Student: The target is a bacterial PIN domain-containing protein, with this sequence: MAFNPVVAVCDACVLYPFHLRNVIVQAAVDRLFHARWTDAIHDEWMQNLIANTPGLPPDRLMGTKRLMDLALPEARIAGYEQHIPAISLPDPDDRHVAAAAIAAGASTIITWNLRDFPVGALRKHNLVRQTPDAFLADLHEQLPEQTTGSLANARRNLRRSRVSASDFLDILRGQKLTRLAAQIEKHIDDL

The starting design is a 65-residue minibinder: MKLTKEEVKEVREVINEYNKEVLKRGYGKDSKYYFSEEDFDELFDGTRQGLVRFVFLNDPEESPF

Here is the predicted structure of the unmutated complex.
């Protein structure tokens, strides 16, 4: 079977951590999957980061948002709000994420918050959800060389930190990418 | 895949605002936080990979801005 990149909406909790954001954006730029997000998703992770990081100016994160959208110009979805009324989730404030997936023609929501996206509720809209760890680990199983190469690119993005392959593996573990880290450890020389 | 001239201009605008914040916080143009023209030329080649490298050069939570 030839690999067919999934179209996946990235929930705000996936974009909030710097290192996870780096890995996810790099994988999309390397065409391992088609990332999708919205201004509402950007606003959520940015506002949470501002709230949790005293002194962080909003202009800094607005710049990051602009550059992410430029790097992945097809990722930004608009016109999803019309789908919200048909969606039932445990927290009504999560419906915009599923609505974005419907509007984007996505199959997958990447999120840590699995309880907020019950399988039954998503199945009604032909959607699945995966944690970032499961999503990336599955990519590695399907495309081991390309996924490892993308992680190597993500490591090289951290130029000023001068992150070694071993340090990057620890970064993946710190981001709760445990299945992925175990897979990549066997190929550390390619990292 | 090369970025358009307008996209490259927008990258420059974002970097310029970033550099203004570095100077506002009292760091010099020789600090590791300031993006010099040499840094830009070394890291940004007008492609999407170059842009991603630039976006994730420093962790915002570990830098002064």
């Amino acid at each position: 079977m030839a690999f067919n990149p999934v179209v996946a909406v990235c929930d705000a909790c996936v974009l909030y951590p710097f290192h996870l954001r780096n890995v996810i954006v790099q994988a999309a730029v390397d065409r391992l999957f088609h990332a999708r997000w919205t201004d509402a998703i950007h606003d959520e992770w940015m506002q949470n980061l501002i709230a949790n990081t005293p002194g962080l100016p909003p202009d800094r994160l607005m710049g990051t948002k602009r550059l992410m959208d430029l790097a992945l110009p097809e990722a930004r979805i608009a016109g999803y709000e019309q789908h919200i009324p048909a969606i039932s989730l445990p927290d009504p404030d999560d419906r915009h994420v599923a609505a974005a997936a419907i509007a984007a023609g996505a199959s997958t929501i990447i999120t840590w918050n699995l309880r907020d996206f019950p399988v039954g509720a998503l199945r009604k809209h032909n959607l699945v959800r995966q944690t970032p760890d499961a999503f990336l680990a599955d990519l590695h199983e399907q495309l081991p060389e390309q996924t490892t190469g993308s992680l190597a690119n993500a490591r090289r993005n951290l130029r000023r930190s001068r992150v070694s392959a071993s340090d990057f593996l620890d970064i993946l573990r710190g981001q709760k990418l445990t299945r992925l880290a175990a897979q990549i450890e066997k190929h550390i020389d390619d990292l | 895949m090369k970025l358009t001239k307008e996209e490259v201009k927008e990258v420059r605008e974002v970097i310029n605002e970033y550099n203004k914040e570095v100077l506002k916080r009292g760091y010099g143009k020789d600090s590791k936080y300031y993006f010099s023209e040499e840094d830009f030329d070394e890291l940004f080649d007008g492609t999407r990979q170059g842009l991603v490298r630039f976006v994730f050069l420093n962790d915002p939570e570990e830098s002064p801005f």

Where does it sit?

Tutor: It covers a largely hydrophobic surface formed by the target's Phe18, Val25, Val29, Leu67, Leu70 and Ala71, bordered by Arg60, Arg66, Arg159 and Arg160. Binder helix 3 supplies the central contacts, with helix 1 alongside. All structures and binding effects here are computed, not measured.

Student: With the starting design as the reference, what does Glu13Ile/Glu21Asp/Phe65Tyr do?

Tutor: Predicted binding is essentially unchanged. Binder positions 13 and 10 lose their salt bridges to target Arg66, suggesting these are dispensable, while Tyr65 moves from target Arg60 to Leu56. Replacements carry forward only when a round improves on the reference.

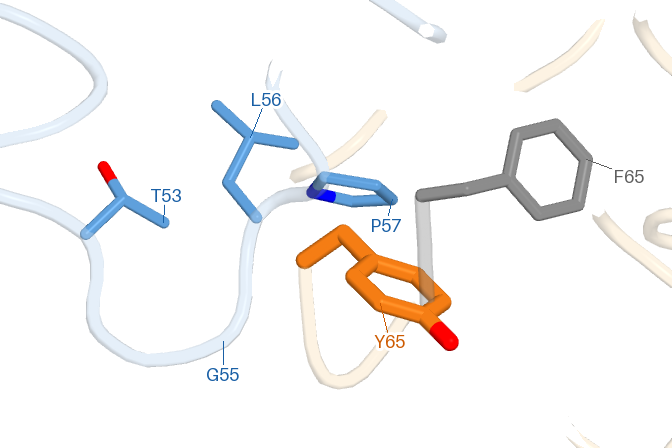
Phe65Tyr, with the old side chain in gray overlaid on the new in orange, and target residues including Leu56 and Pro57 in blue. Only one of the repeated predictions is pictured each time, with dashes for its possible hydrogen bonds; a bond that most other predictions lack is treated as absent in the text.

Student: And Pro60Gln?

Tutor: The predicted effect is neutral. Either side chain at this binder loop position rests against target Phe18.

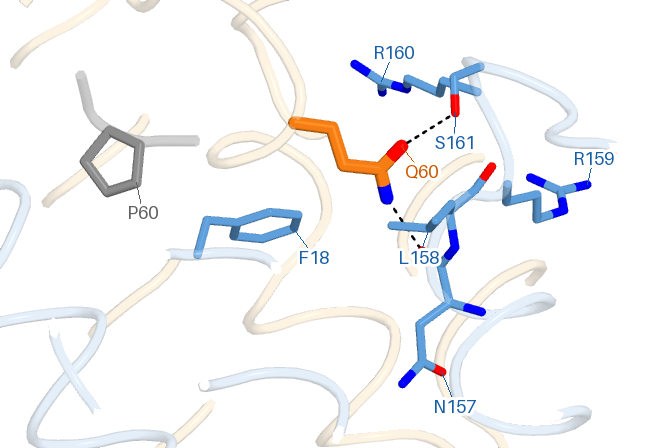
Pro60Gln overlaid near target Phe18 and Arg160.

Student: What about Glu13Gln/Tyr18Trp/Phe56Tyr?

Tutor: Computed binding stays level. Binder Tyr56 keeps target Phe18 but exchanges Arg21, Asn22 and Val25 for Asn157 and Leu158. Trp18 settles against target Arg60, and Gln13 gives up the salt bridge, so gains and losses may cancel.

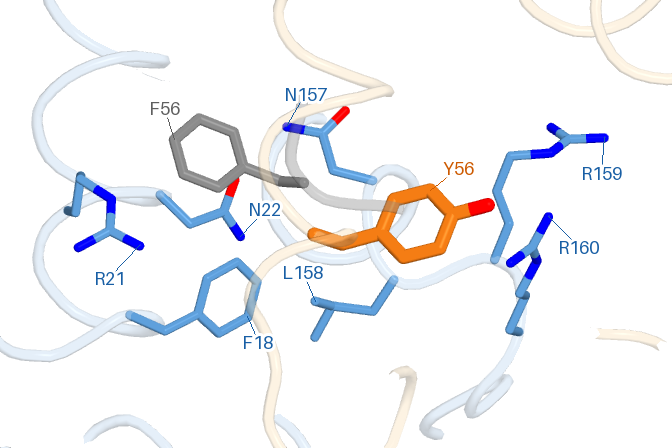
Phe56Tyr among target Phe18, Arg21, Asn157 and Leu158.

Student: How does Glu7Tyr/Tyr33Phe/Val52Ile fare?

Tutor: It is predicted to weaken binding. In helix 3, Ile52 keeps target Val29 but loses Val25, and binder Leu51 leaves target Leu67. Tyr7 still meets target Leu70, while Phe33 loses a marginal contact. The larger isoleucine may fit poorly, though no replacement is isolated.

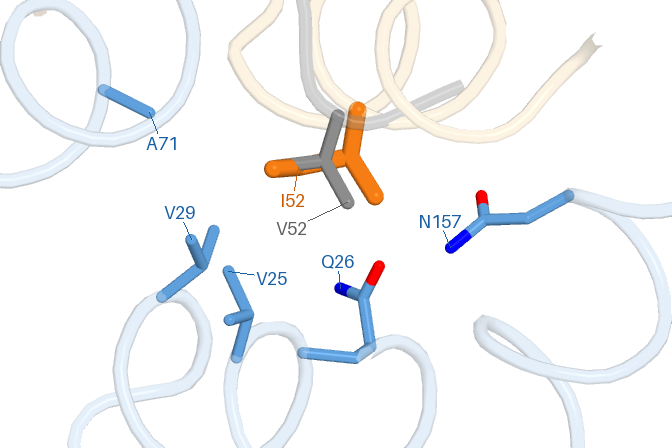
Val52Ile beside target Val25 and Val29.

Student: What happens with Glu10Asp/Glu42Asn/Arg48Lys?

Tutor: Little changes in predicted binding. The shorter Asp10 and uncharged Asn42 lose salt bridges to target Arg66 and Arg159, respectively. Lys48 hydrogen-bonds to the target backbone at Ala71 instead of Leu70, perhaps doing much the same job as arginine.

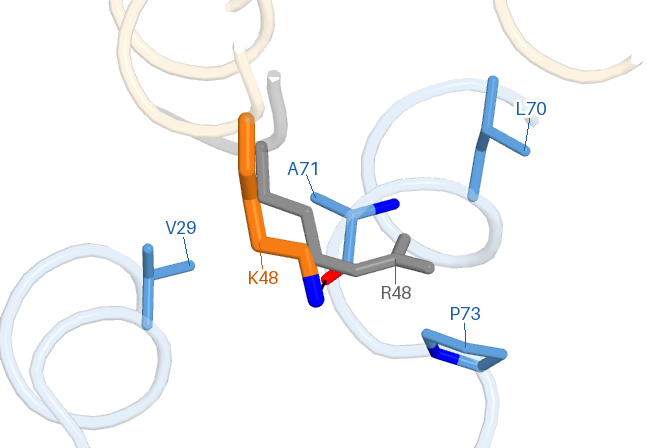
Arg48Lys near target Val29, Leu70 and Ala71.

Student: And Leu51Val/Pro60Tyr?

Tutor: This pair is predicted to strengthen binding and becomes the reference. The smaller Val51 in helix 3 keeps target Leu67 and Ala71 but releases Leu70, while Tyr60 lies against target Phe18 as proline does. These contacts do not readily explain the gain.

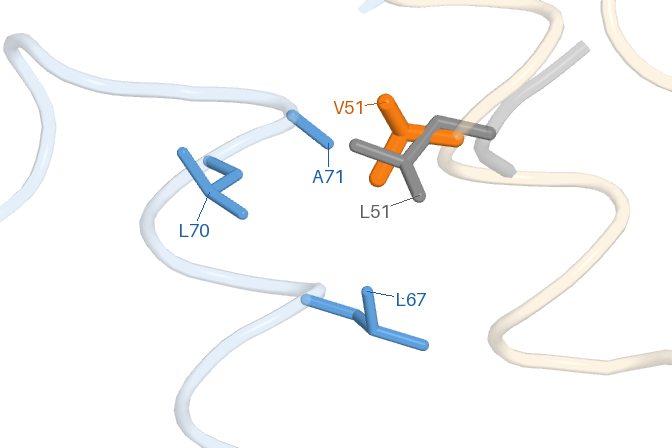
Leu51Val facing target Leu67, Leu70 and Ala71.

Student: What does Ser63Phe do?

Tutor: It is computed to be neutral. The binder's tail loses a hydrogen bond to target Arg60, which the ring only grazes. Elsewhere, binder Leu3 reaches target Leu70.

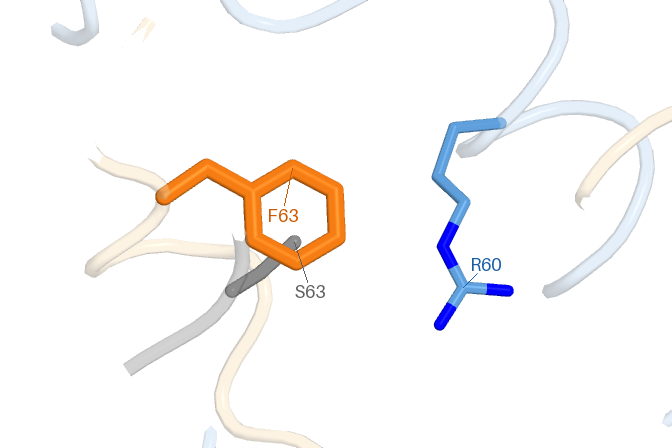
Ser63Phe beside target Arg60.

Student: How about Val14Gln/Arg48Phe/Gln49Tyr?

Tutor: The predicted effect is strongly negative. Polar Gln14 in helix 1 keeps target Leu67 but loses Gly63 and Arg66, and its neighbors shed contacts too. The Phe48 ring cannot donate arginine's hydrogen bond to the target backbone. Tyr49 trades hydrogen bonds with target Gln26 and Asn157 for bonding to Asn153. Any of these could contribute.

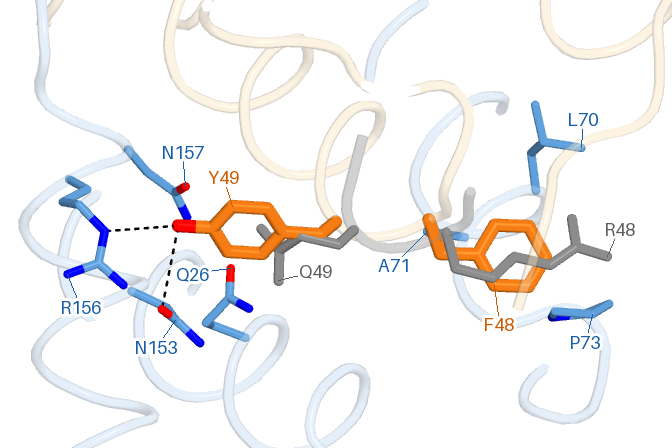
Arg48Phe and Gln49Tyr near target Gln26, Leu70, Pro73 and Asn153.

Student: And Asp59Gln?

Tutor: Predicted binding holds steady. Gln59, just past helix 3, stays on target Phe18 and adds a hydrogen bond to Thr64, without evident benefit.

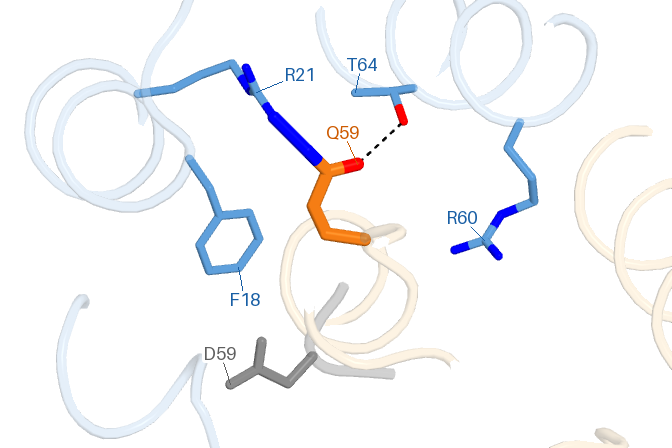
Asp59Gln overlaid near target Phe18 and Thr64.

Student: What comes of Tyr33Lys/Phe54Asn?

Tutor: This round is computed to be unfavorable. Lys33, like the tyrosine, only brushes target Arg160, and Asn54 loses a light touch on target Leu67. Binder Val52 also leaves target Val25, and Ser63 loses its bond to target Arg60. Asparagine, polar and a poor helix former, may unsettle helix 3.

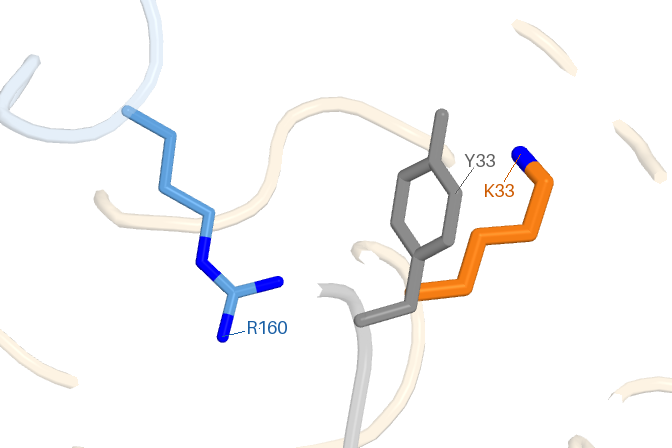
Tyr33Lys near target Arg160.

Student: What about Leu43Val/Phe54Leu/Asn58Ile?

Tutor: The predicted effect is positive, making this the reference. Binder Asn58 hydrogen-bonds to target Arg160, whereas Ile58 lies against target Gly63 and Leu67, with its backbone bonded to Arg60. Binder Val55 also gains target Met68, so broader hydrophobic packing is a plausible cause. Val43 still meets target Arg159, and Leu54 remains at the fringe of the interface.

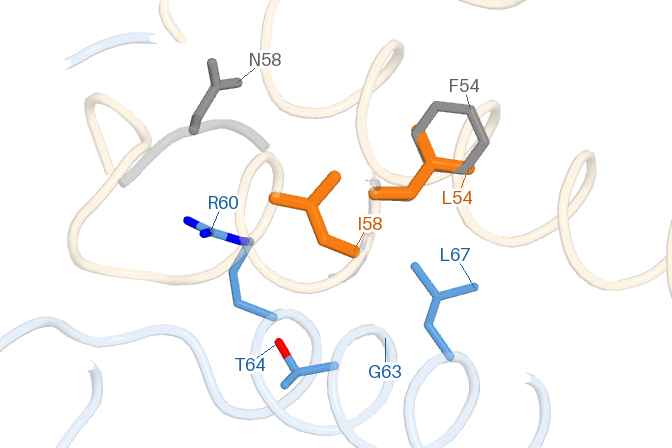
Asn58Ile and Phe54Leu overlaid near target Arg60, Gly63 and Leu67.

Student: And Arg53Glu/Leu57Met?

Tutor: There is no appreciable predicted change. Glu53 forms a salt bridge with target Arg159, while Met57 keeps packing there but no longer against target Arg160. Pairing charges may earn little when both must shed water.

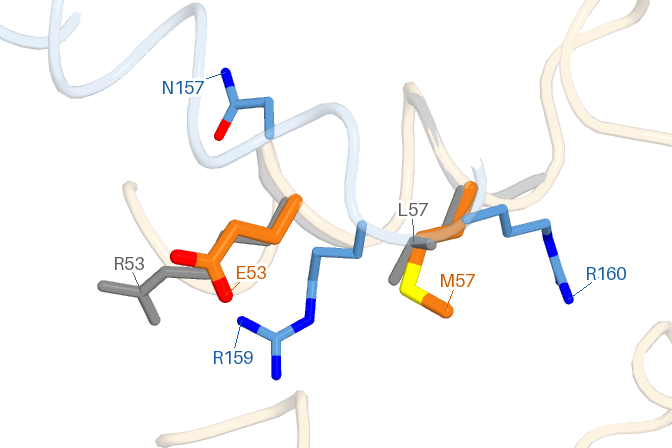
Arg53Glu and Leu57Met beside target Asn157, Arg159 and Arg160.

Student: How does Val55Arg/Leu57Tyr/Ser63Tyr compare?

Tutor: It is predicted to weaken binding. Val55 sits on target Leu67 and Met68, and arginine there loses Met68 and brings positive charge near target Arg21, a likely penalty. Tyr57 hydrogen-bonds to target Arg159 but leaves Arg160, which Tyr63 now touches. Binder Val11 and Val52 also lose hydrophobic contacts, so the cause may be shared.

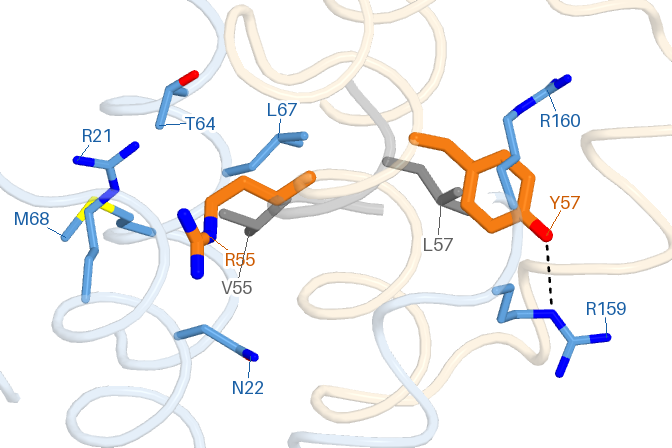
Val55Arg and Leu57Tyr among target Arg21, Leu67, Met68 and Arg159.

Student: What does Val43Leu do on its own?

Tutor: Restoring leucine is computed to be neutral, so valine stays. Both rest on target Arg159 from helix 2. This suggests the earlier gain comes from Leu54, Ile58 or both.

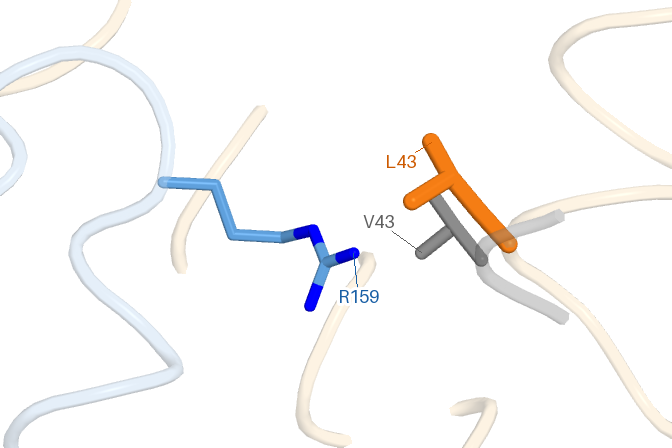
Val43Leu against target Arg159.

Student: And Lys32Met?

Tutor: Predicted binding is about the same. Methionine in this binder loop lies along target Arg160, which lysine only skims, but the closer contact seems to add little.

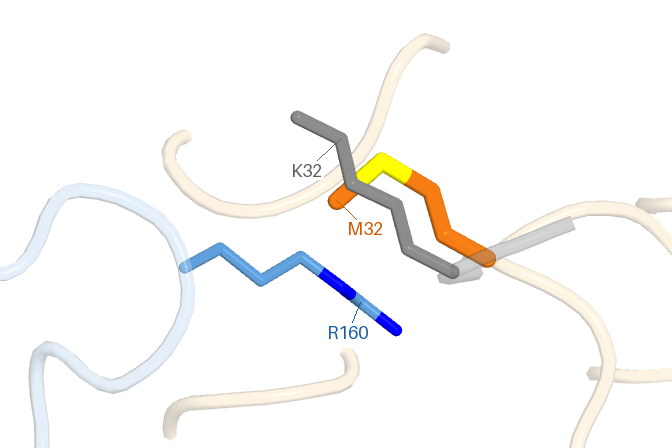
Lys32Met beside target Arg160.

Student: What about Tyr60Pro?

Tutor: It is computed to be favorable and is kept. Tyr60 in this reference touches target Thr53 and Leu56, while Pro60 fits against Leu56, Arg60 and Leu61. Binder Asp59 and Glu62 gain hydrogen bonds to target Thr64 and the Arg159 backbone, although other backbone bonds disappear. Proline's rigidity may suit the loop's present position. The result hints that Val51 drives the gain of Leu51Val/Pro60Tyr, but the surroundings differ between these rounds.

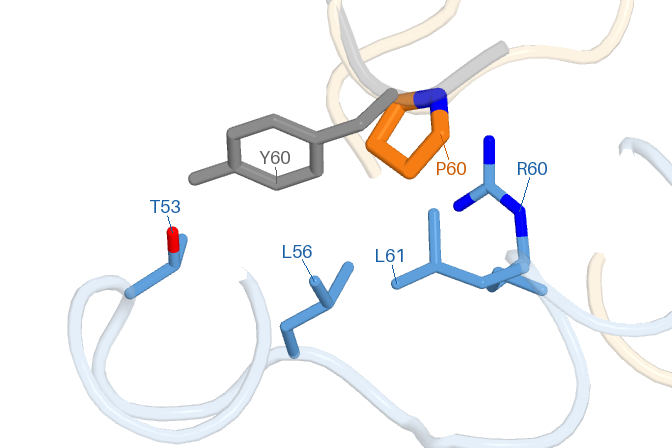
Tyr60Pro near target Thr53, Leu56, Arg60 and Leu61.

Student: Which design is best overall?

Tutor: That one, which is predicted to bind far better than the start, with a confidently modelled interface. It carries Leu43Val/Leu51Val/Phe54Leu/Asn58Ile: MKLTKEEVKEVREVINEYNKEVLKRGYGKDSKYYFSEEDFDEVFDGTRQGVVRLVFLIDPEESPF

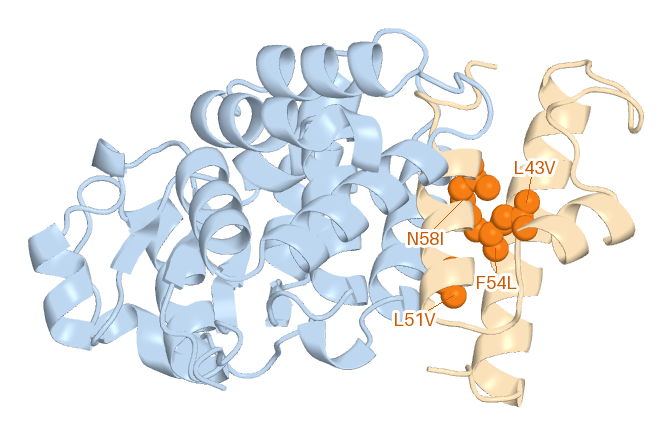
The final complex, with the target pale blue, the binder pale orange and side chains that differ from the start as orange spheres.

Student: So what does this target want from a binder?

Tutor: The predictions favor a hydrophobic face on helix 3. Compact aliphatic side chains at binder positions 51, 52, 55 and 58 cover target Val25, Val29, Leu67, Met68 and Ala71, with an aromatic ring at 56 against target Phe18. On the binder, Val11 and Val14 extend this face, position 54 stays nonpolar, and proline at 60 suits the following loop. Hydrogen-bond donors at 48 and 49 reach the target's Leu70 backbone and Gln26.

Salt bridges to the bordering arginines appear to matter less. The likely things to avoid, each seen only alongside other replacements, are polar residues at binder positions 14 and 54, extra bulk at 52, aromatic rings at 48 and 49, and positive charge at 55.